# A nanobody against a helical face of CSON010336

The target is the CSON010336 protein of *Culicoides sonorensis*, or possibly one domain of it: MPSDLEIEEIHNLLSRHRIQIGKDIEAHLLGLLVKKNVLTLDDEEFVSNGLTIDDKCNRLIEIISKNGYDKFQEFCYSIESEFTKLITDLINDGLNCSKLN

The starting binder is a nanobody of 121 residues: QVQLVESGGGLVQAGGSLRLSCAASGFTFSSGWTHWYRQAPGKEREWVAAISGRGSPTHYADSVKGRFTISRDNAKNTVYLQMNSLKPEDTAVYYCNVFLMNRRIGLSNYWGQGTQVTVSA

Predicted complex (target, then binder):
């Protein structure tokens, strides 16, 4: 099981990019994630049932983060060809805000 | 332990070409996302290009699209940046970076020491 620190780290990273995630949910992100087996059909239904785009983002972020680094890596690999802005934002996030080494 | 070593920098005239190399030890490039960054004197470090751990896709900053190509040689565990049509504005120290994630190290970035590229008019 993932640790609380692992979950929090992923959750914080994804949350910094919620606006782009919301745009991509509107574009077809959830369907792609089901096709790539990152989400189950039940997961897709749960996210889609969010009342607002912010609620949908929160639900998706929870699903990805709570399953730790392996799920987050699967998420990143699944989106890297079709959601170029999002993947670039995610893989560069820590570099924009971090100290050297 | 993870180490990255850049090489291939130098002095070149505008319009010329250079190929930078980033050799890895302590991990394989297939396990993370690898980037090239650059930093000119008095400026902030700027992202240049990225390559997936799977070898594709590749991604580029707008300022280098069509001129630079990032690639990987798995047998040598080395990532390259082919730089063509170089301009004086490309003058910078170029850094290799890898973004890794796993339970041992968390979400981590590792940096090389950099290699100087100087493009004269």
């Amino acid at each position: 099981m993932p640790s609380d620190l692992e979950i929090e780290e992923i959750h914080n990273l994804l949350s910094r990019h919620r606006i782009q995630i919301g745009k991509d949910i509107e574009a077809h992100l959830l369907g792609l994630l089901v096709k790539k087996n990152v989400l189950t059909l039940d997961d897709e239904e749960f996210v889609s049932n969010g009342l607002t785009i912010d609620d949908k983002c929160n639900r998706l972020i929870e699903i990805i983060s709570k399953n730790g680094y392996d799920k987050f890596q699967e998420f990143c690999y699944s989106i890297e060809s079709e959601f170029t802005k999002l993947i670039t934002d995610l893989i560069n996030d820590g570099l924009n805000c971090s100290k050297l080494n | 332990q993870v180490q990255l070593v850049e090489s291939g920098g130098g002095l070149v005239q505008a319009g010329g070409s250079l190929r930078l190399s980033c050799a890895a030890s302590g991990f394989t490039f297939s396990s993370g996302w690898t980037h090239w960054y650059r930093q000119a004197p008095g400026k902030e470090r700027e992202w240049v290009a990225a390559i997936s751990g799977r070898g594709s896709p590749t991604h580029y900053a707008d300022s280098v699209k069509g001129r630079f190509t990032i690639s990987r040689d798995n047998a040598k565990n080395t990532v390259y940046l082919q730089m063509n049509s170089l301009k004086p504005e490309d003058t910078a120290v170029y850094y290799c970076n890898v973004f890794l994630m796993n339970r041992r190290i968390g979400l981590s970035n590792y940096w090389g020491q950099g290699t100087q590229v100087t493009v004269s008019a």

## The site

The site is largely helical. Target Y77, E80 and I91 face the binder's CDR1 and CDR2 loops, while CDR3 reaches target E6, E9, L13, Y69 and F72. Framework residues meet target T88, N92 and L95. Numbering runs sequentially along each chain and follows no antibody scheme.

All structures and binding effects here are computed predictions, not laboratory measurements. Each mutant is built on and compared with the template, the best design so far. Mutations always belong to the binder, and target residues are labelled as such.

## The loops around target E80

The first mutant combines W33Y, P57I and N109H. W33 lies against target C76, Y77 and I91 and hydrogen-bonds to target E80; P57 rests on that glutamate, and N109 grazes target G94 and L95. The takeaway for this trio: predicted binding improves greatly, and it becomes the template.

Y33 keeps the tryptophan's contacts, adding target I87 and a hydrogen bond to the target C76 backbone. I57 extends to target S81, H109 bonds to the backbone of target I91 and leans on target L95, and the G32 backbone bonds to target Y77. All three substitutions enrich the interface, so none can take sole credit.

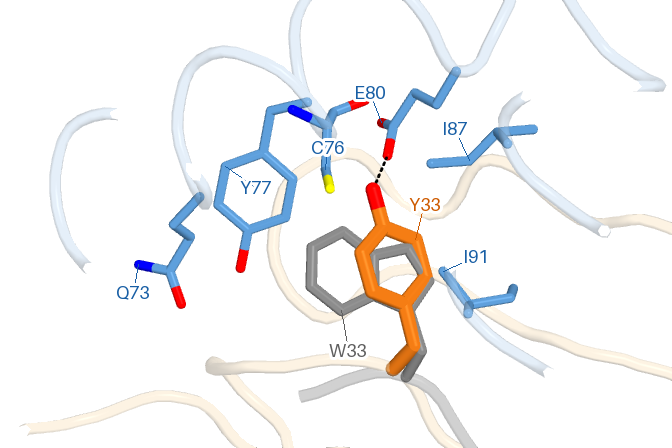
W33Y beside target C76, Y77, E80, I87 and I91, with the old side chain gray, the new one orange and target residues blue. Each close-up shows one of several predicted models, with close polar atoms joined by dashes; the text goes by what most predictions agree on, which may be fewer bonds.

Next come R54N, N102L and L107G. R54 forms a salt bridge with target E74 and lies along target Y77, and N102 brushes target Y69. L107 nestles among target E9, I10, L13, Y69 and F72, its backbone bonded to the glutamate. For this mutant, predicted binding is much lower, and no reliable bound arrangement emerges. Losing a charge pair and emptying a hydrophobic pocket could each contribute.

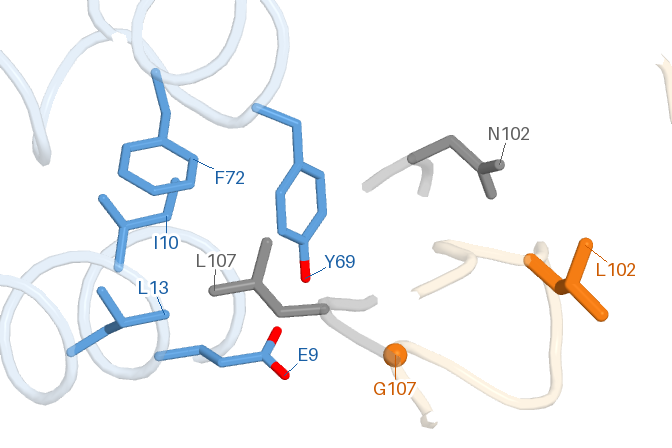
L107G and N102L, laid onto the template's pose, with target E9, I10, L13, Y69 and F72.

Y33K, G55R and R103K replace, respectively, the tyrosine between target E80 and I91, a glycine just touching target E80, and an arginine that pairs with target E6 and contacts target Y69. The modelled grip loosens drastically, leaving the binder's position uncertain. Positive charge might seem suited to an acidic neighbourhood, but lysine probably cannot cover the nonpolar surface that the Y33 ring does.

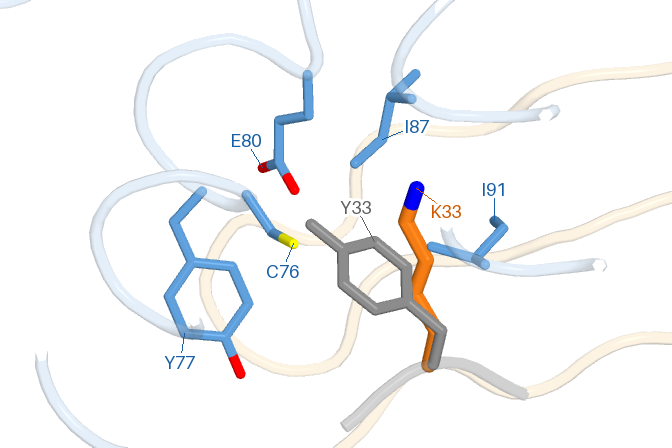
Y33K, laid onto the template's pose, among target C76, Y77, E80, I87 and I91.

G55S and S56G change neighbours in CDR2. G55 only skims target E80, and S56 has no lasting target contact. The pair leaves the predicted hold tighter and is carried forward. S55 now hydrogen-bonds to target E80, joining Y33 and S52 around the carboxylate. That bond is a plausible cause, though G56, still out of contact, may help the loop turn.

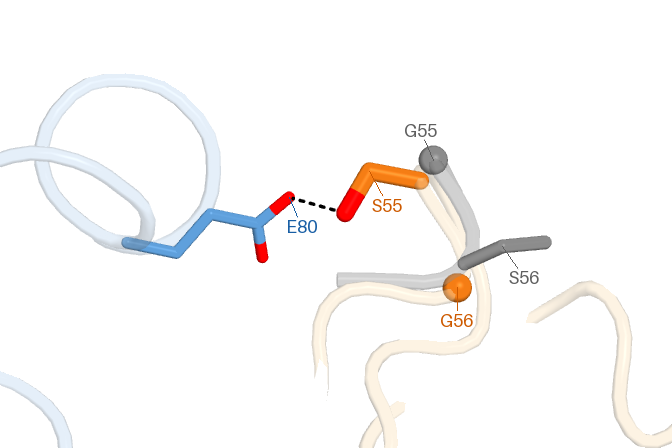
G55S and S56G near target E80.

## CDR3 and the flanks of the site

R103F and L107A alter the salt bridge to target E6 and the leucine seated by target L13 and F72. The takeaway here: computed binding deteriorates sharply. F103 merely grazes target Y69, while A107 makes only glancing contact with target E9 and Y69 and loses the backbone bond. Phenylalanine offers a carboxylate no good partner, and alanine is probably too short for the pocket.

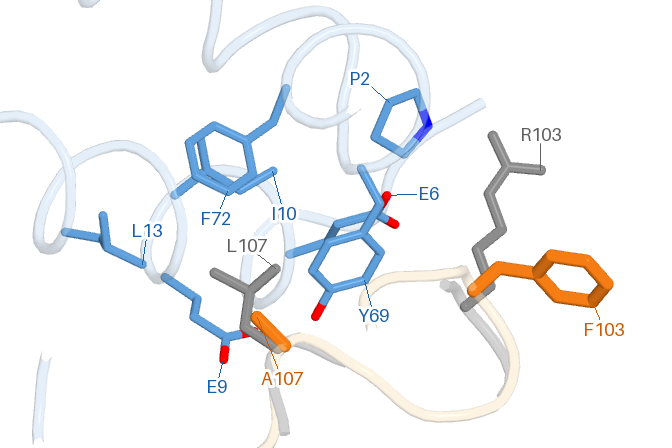
L107A and R103F with target E6, E9, I10, L13, Y69 and F72.

Another mutant pairs L107A, at the same pocket, with F99P, whose original ring contacts target F72 and I91. For this pair, expected binding is far lower, with no dependable placement on the target. Both mutations shrink hydrophobic side chains, and proline may also distort the base of CDR3.

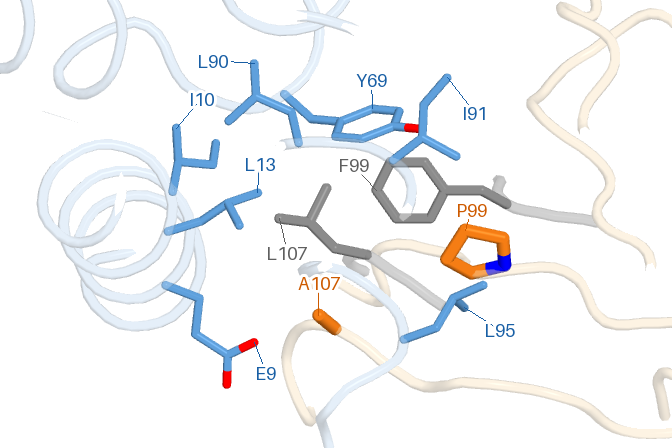
L107A and F99P with target E9, I10, L13, Y69, L90, I91 and L95.

S31D changes a serine that brushes target Y77, and H109N removes the histidine engaging target I91 and L95. The variant's predicted grip loosens greatly. D31 only skims target Q73 and Y77, and N109 turns to target G94, bonding to its backbone. M101 gains target C76, but H35 loses a bond to the target I91 backbone and R103 leaves target Y69. This suggests that H109 is valuable, although an aspartate near an acidic helix may share the blame.

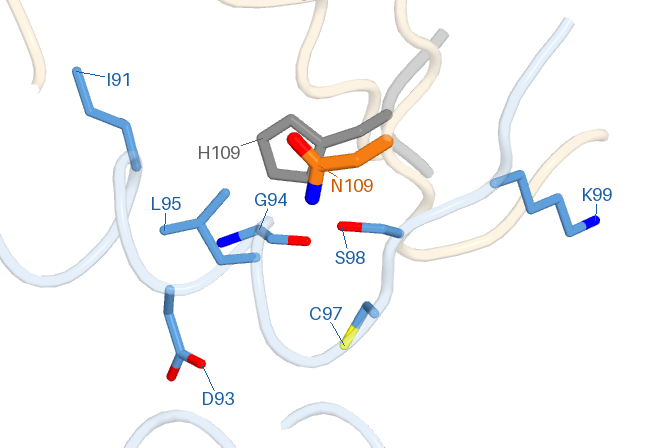
H109N beside target I91, D93, G94 and L95.

G32R, A50S and G106N enlarge three small residues. The G32 backbone bonds to target Y77, A50 sits lightly by target I91, and G106 skims target E9 and Y69. Together they leave the modelled hold much looser, and the complex cannot be placed with confidence. The larger side chains may crowd the interface, or the loops may need glycine's flexibility.

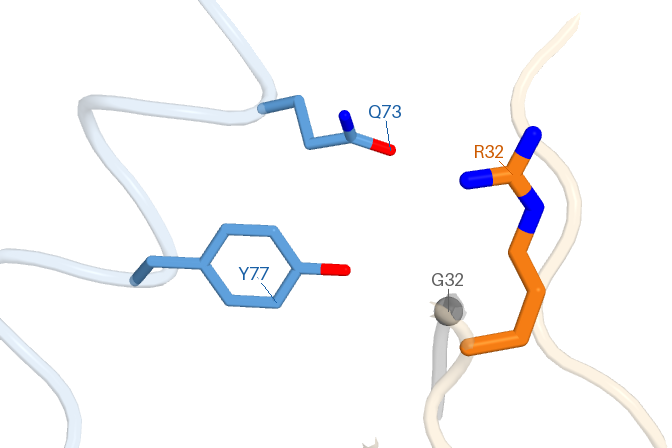
G32R, laid onto the template's pose, near target Q73 and Y77.

M101I, N102G and I105W all fall in CDR3. M101 rests against target F72 and Q73, N102 brushes target Y69, and I105 makes no persistent contact. The takeaway for this set: predicted binding improves, making it the new template. I101 keeps the methionine's partners and adds target Y69. G102 still only grazes the target, W105 stays clear, and the G32 bond to target Y77 disappears. Branched isoleucine may fit the aromatic patch better, but a change in loop shape could matter as much.

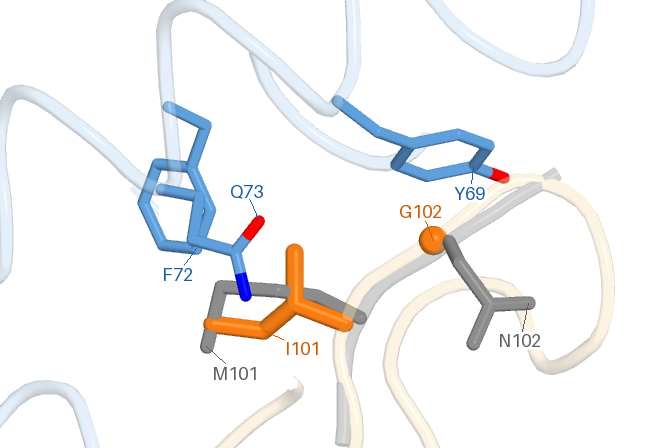
M101I and N102G beside target Y69, F72 and Q73.

## The surface from target Y69 to N92

H35T, R54L and G102A come next. H35 lies against target I91 and hydrogen-bonds to its backbone and to target N92. R54 pairs with target E74, and G102 skims target Y69. For this mutant, computed binding is lower. T35 scarcely reaches its partners, L54 keeps target Y77 but cannot form the salt bridge, and A102 adds little. A new backbone bond from I101 to target Q73 apparently fails to offset the lost polar contacts.

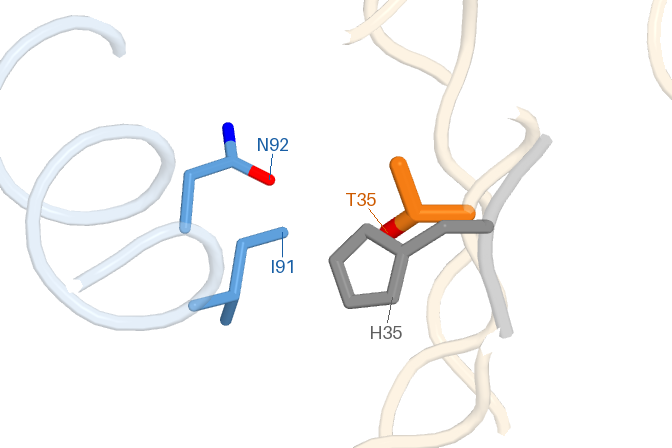
H35T next to target I91 and N92.

G102Y, G106L and L107F put larger side chains at two glycines that graze target Y69 and at the pocket leucine. The expected grip loosens considerably. Y102 stays peripheral, L106 meets target I10 and Y69, and F107 occupies the pocket without target Y69 or the backbone bond to target E9. L100 takes over target F72 and Q73 from I101, G32 regains its bond, and H35 loses its bond to target I91. The extra bulk seems to reseat the loop less favorably.

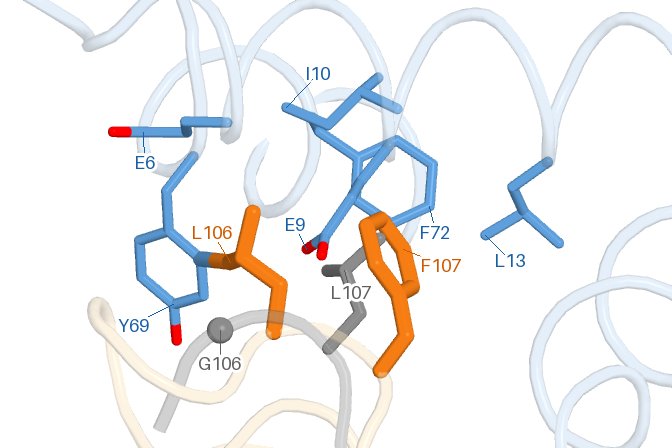
L107F and G106L with target E9, I10, L13, Y69 and F72.

Y33W restores the original ring by target E80 and I91, alongside N97T, at a residue brushing target L95, and I101P, at the isoleucine spanning target Y69, F72 and Q73. These leave the predicted hold looser than the template's. W33 matches the tyrosine's contacts, and T97 loses touch with the target. P101 keeps target F72 and bonds to target Q73 through its backbone, but gives up target Y69. Despite gains at G32 and F99, L107 loses its bond to target E9, hinting that proline shifts CDR3.

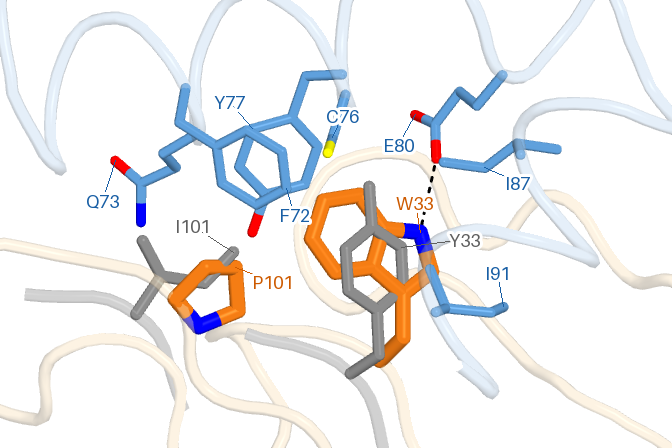
Y33W and I101P with target F72, Q73, C76, Y77, E80, I87 and I91.

I57M changes the residue covering target E80 and S81, while L107P changes the pocket leucine. The takeaway for the pair: modelled binding deteriorates badly. M57 retains only target S81, and H59 loses target T84. P107 no longer reaches target I10 or F72, and the bond to target E9 is gone. Proline's short ring and missing amide hydrogen would account for those losses, though CDR2 suffers too.

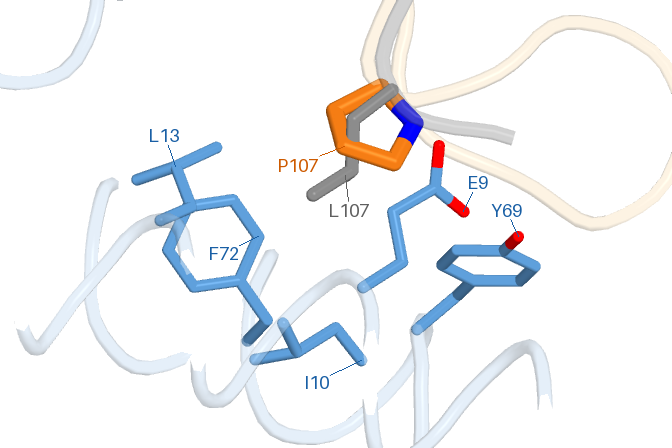
L107P among target E9, I10, L13, Y69 and F72.

Y33W appears again, now with F99V; both original rings touch target I91. For this combination, predicted binding is much lower. W33 and V99 keep their predecessors' partners, so their own contacts do not explain the drop. Nearby, H35 loses target I91 and Y37 loses target L95, although S31, S55 and I101 gain backbone bonds. The F99 ring may help support its neighbours, but its role is not isolated.

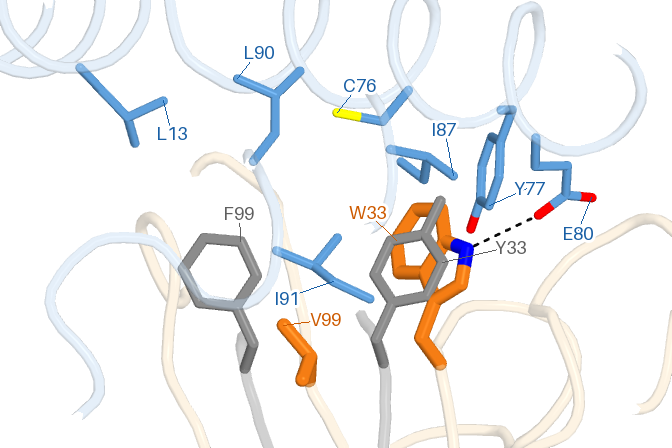
Y33W and F99V with target C76, Y77, E80, I87, L90 and I91.

## The acidic residues and their hydrophobic neighbours

R103Y and L107I act on the salt bridge to target E6 and the pocket beside target E9. The computed grip neither tightens nor loosens appreciably, and the template stays. Y103 hydrogen-bonds to target E6 and lies against it and target Y69. I107 preserves all of leucine's contacts, including the backbone bond. Elsewhere, G32 regains target Y77 and Y33 loses target C76. Unless opposing effects cancel, a neutral donor can replace the charge, and the pocket accepts either isomer.

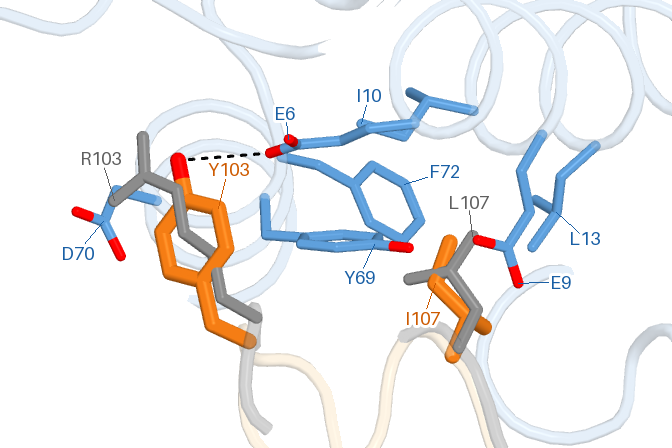
L107I and R103Y with target E6, E9, I10, L13, Y69 and F72.

Y33R and F99W replace the two rings that meet target I91, the tyrosine also bonding to target E80. They leave the expected hold far looser, with no trustworthy model of the complex. Arginine could pair with the glutamate, but would probably bring charge against target I87 and I91. Tryptophan may also be too large at position 99.

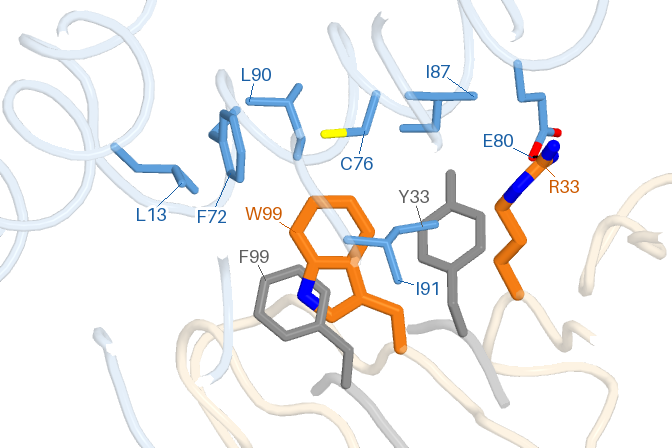
Y33R and F99W with target F72, C76, E80, I87, L90 and I91.

S31P, S52K and G106V affect all three loops. The S31 backbone bonds to target Q73, S52 bonds to target E80, and G106 skims target E9 and Y69. The takeaway this time: predicted binding deteriorates steeply, and no clear docking position is found. Proline restricts the backbone, lysine may not fit where serine meets the carboxylate, and valine may strain a glycine turn. Any could be responsible.

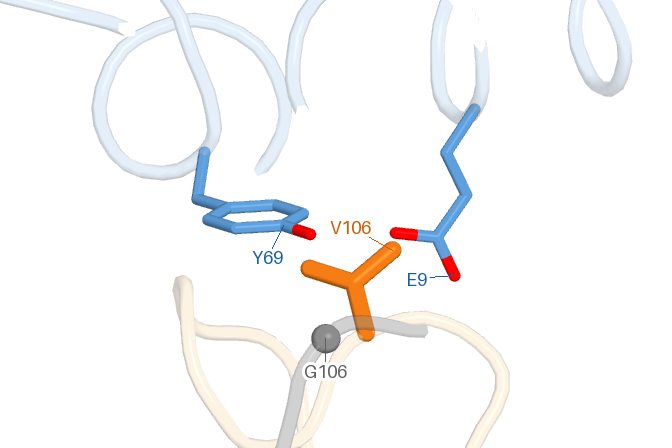
G106V, laid onto the template's pose, near target E9 and Y69.

R54K, I57G and N97Y change the arginine paired with target E74, the isoleucine over target E80 and S81, and an asparagine near target L95. For this mutant, modelled binding is far lower. K54 keeps target Y77 but forms no salt bridge despite its charge. G57 loses contact, and Y97 only grazes target I91, G94 and L95. H59 also loses target T84 and T88, and Y33 loses target I87, suggesting that this side of the binder lifts from the helix.

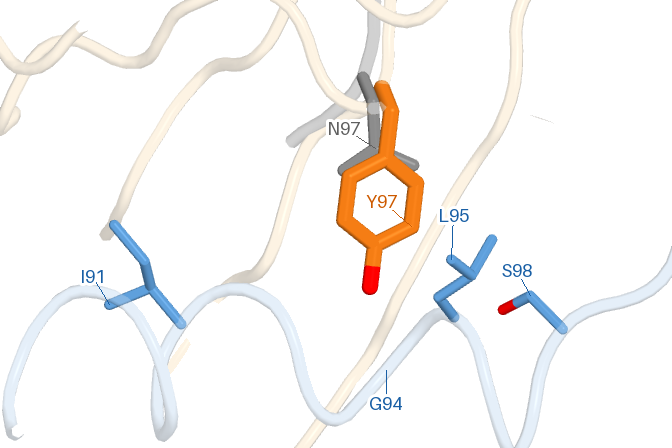
N97Y near target I91, G94, L95 and S98.

Y33R is also paired with F99I, again replacing the tyrosine by target E80 and the phenylalanine on target I91. The variant's predicted grip loosens severely, and its placement is unresolved. Arginine at position 33 thus fares poorly with either a larger or a smaller residue at 99. That casts suspicion on the arginine, although both mutants also lack F99.

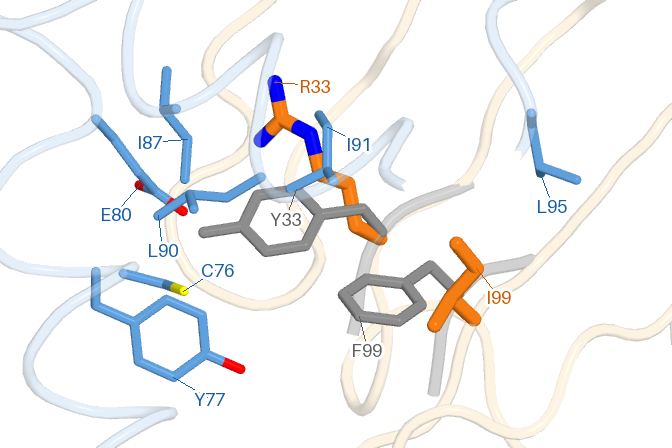
Y33R and F99I, laid onto the template's pose, with target C76, Y77, E80, I87, I91 and L95.

## The assembled interface

The best design carries W33Y, G55S, S56G, P57I, M101I, N102G, I105W and N109H. It is predicted to bind far better than the starting nanobody, through a confidently modelled interface.

Its sequence is: QVQLVESGGGLVQAGGSLRLSCAASGFTFSSGYTHWYRQAPGKEREWVAAISGRSGITHYADSVKGRFTISRDNAKNTVYLQMNSLKPEDTAVYYCNVFLIGRRWGLSHYWGQGTQVTVSA

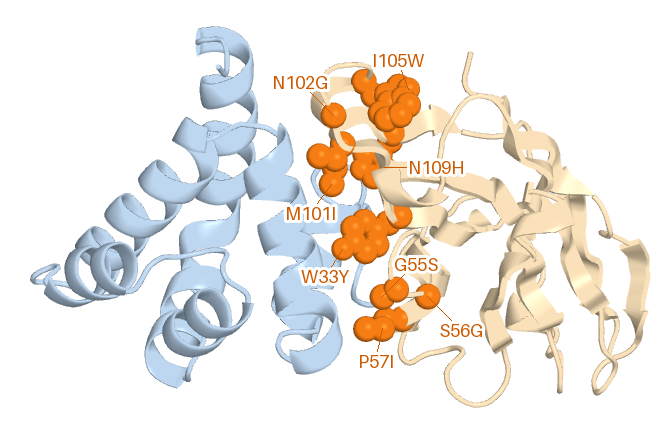
The whole final complex, with the target pale blue, the binder pale orange and side chains that differ from the start as orange spheres.

The predictions favor a binder that covers this target's hydrophobic patches while supplying hydrogen-bond donors to the glutamates beside them. Since mutations came in groups, preferences at single positions remain inferences.

At the centre, position 33 suits an aromatic donor, with tyrosine in the best design, spanning target E80, I87 and I91. Small hydroxyls at 52 and 55 surround target E80, isoleucine at 57 covers it, and arginine at 54 reaches target E74. Around target I91, N92 and L95, the models favor H35, F99 and H109, supported by framework Y37, W47 and W111.

In CDR3, they favor leucine or isoleucine at 107, filling the pocket by target I10, L13 and F72 while its backbone bonds to target E9. Isoleucine at 101 fits the neighbouring aromatic patch, and arginine or tyrosine at 103 serves target E6.

The predictions argue against lysine or arginine at 33, against shrinking 107 or giving it a ring, against replacing F99 or the glycines at 32 and 106, and against proline at loop contacts. Positive charge alone appears insufficient on this acidic surface: each side chain must also have the shape to fit its place.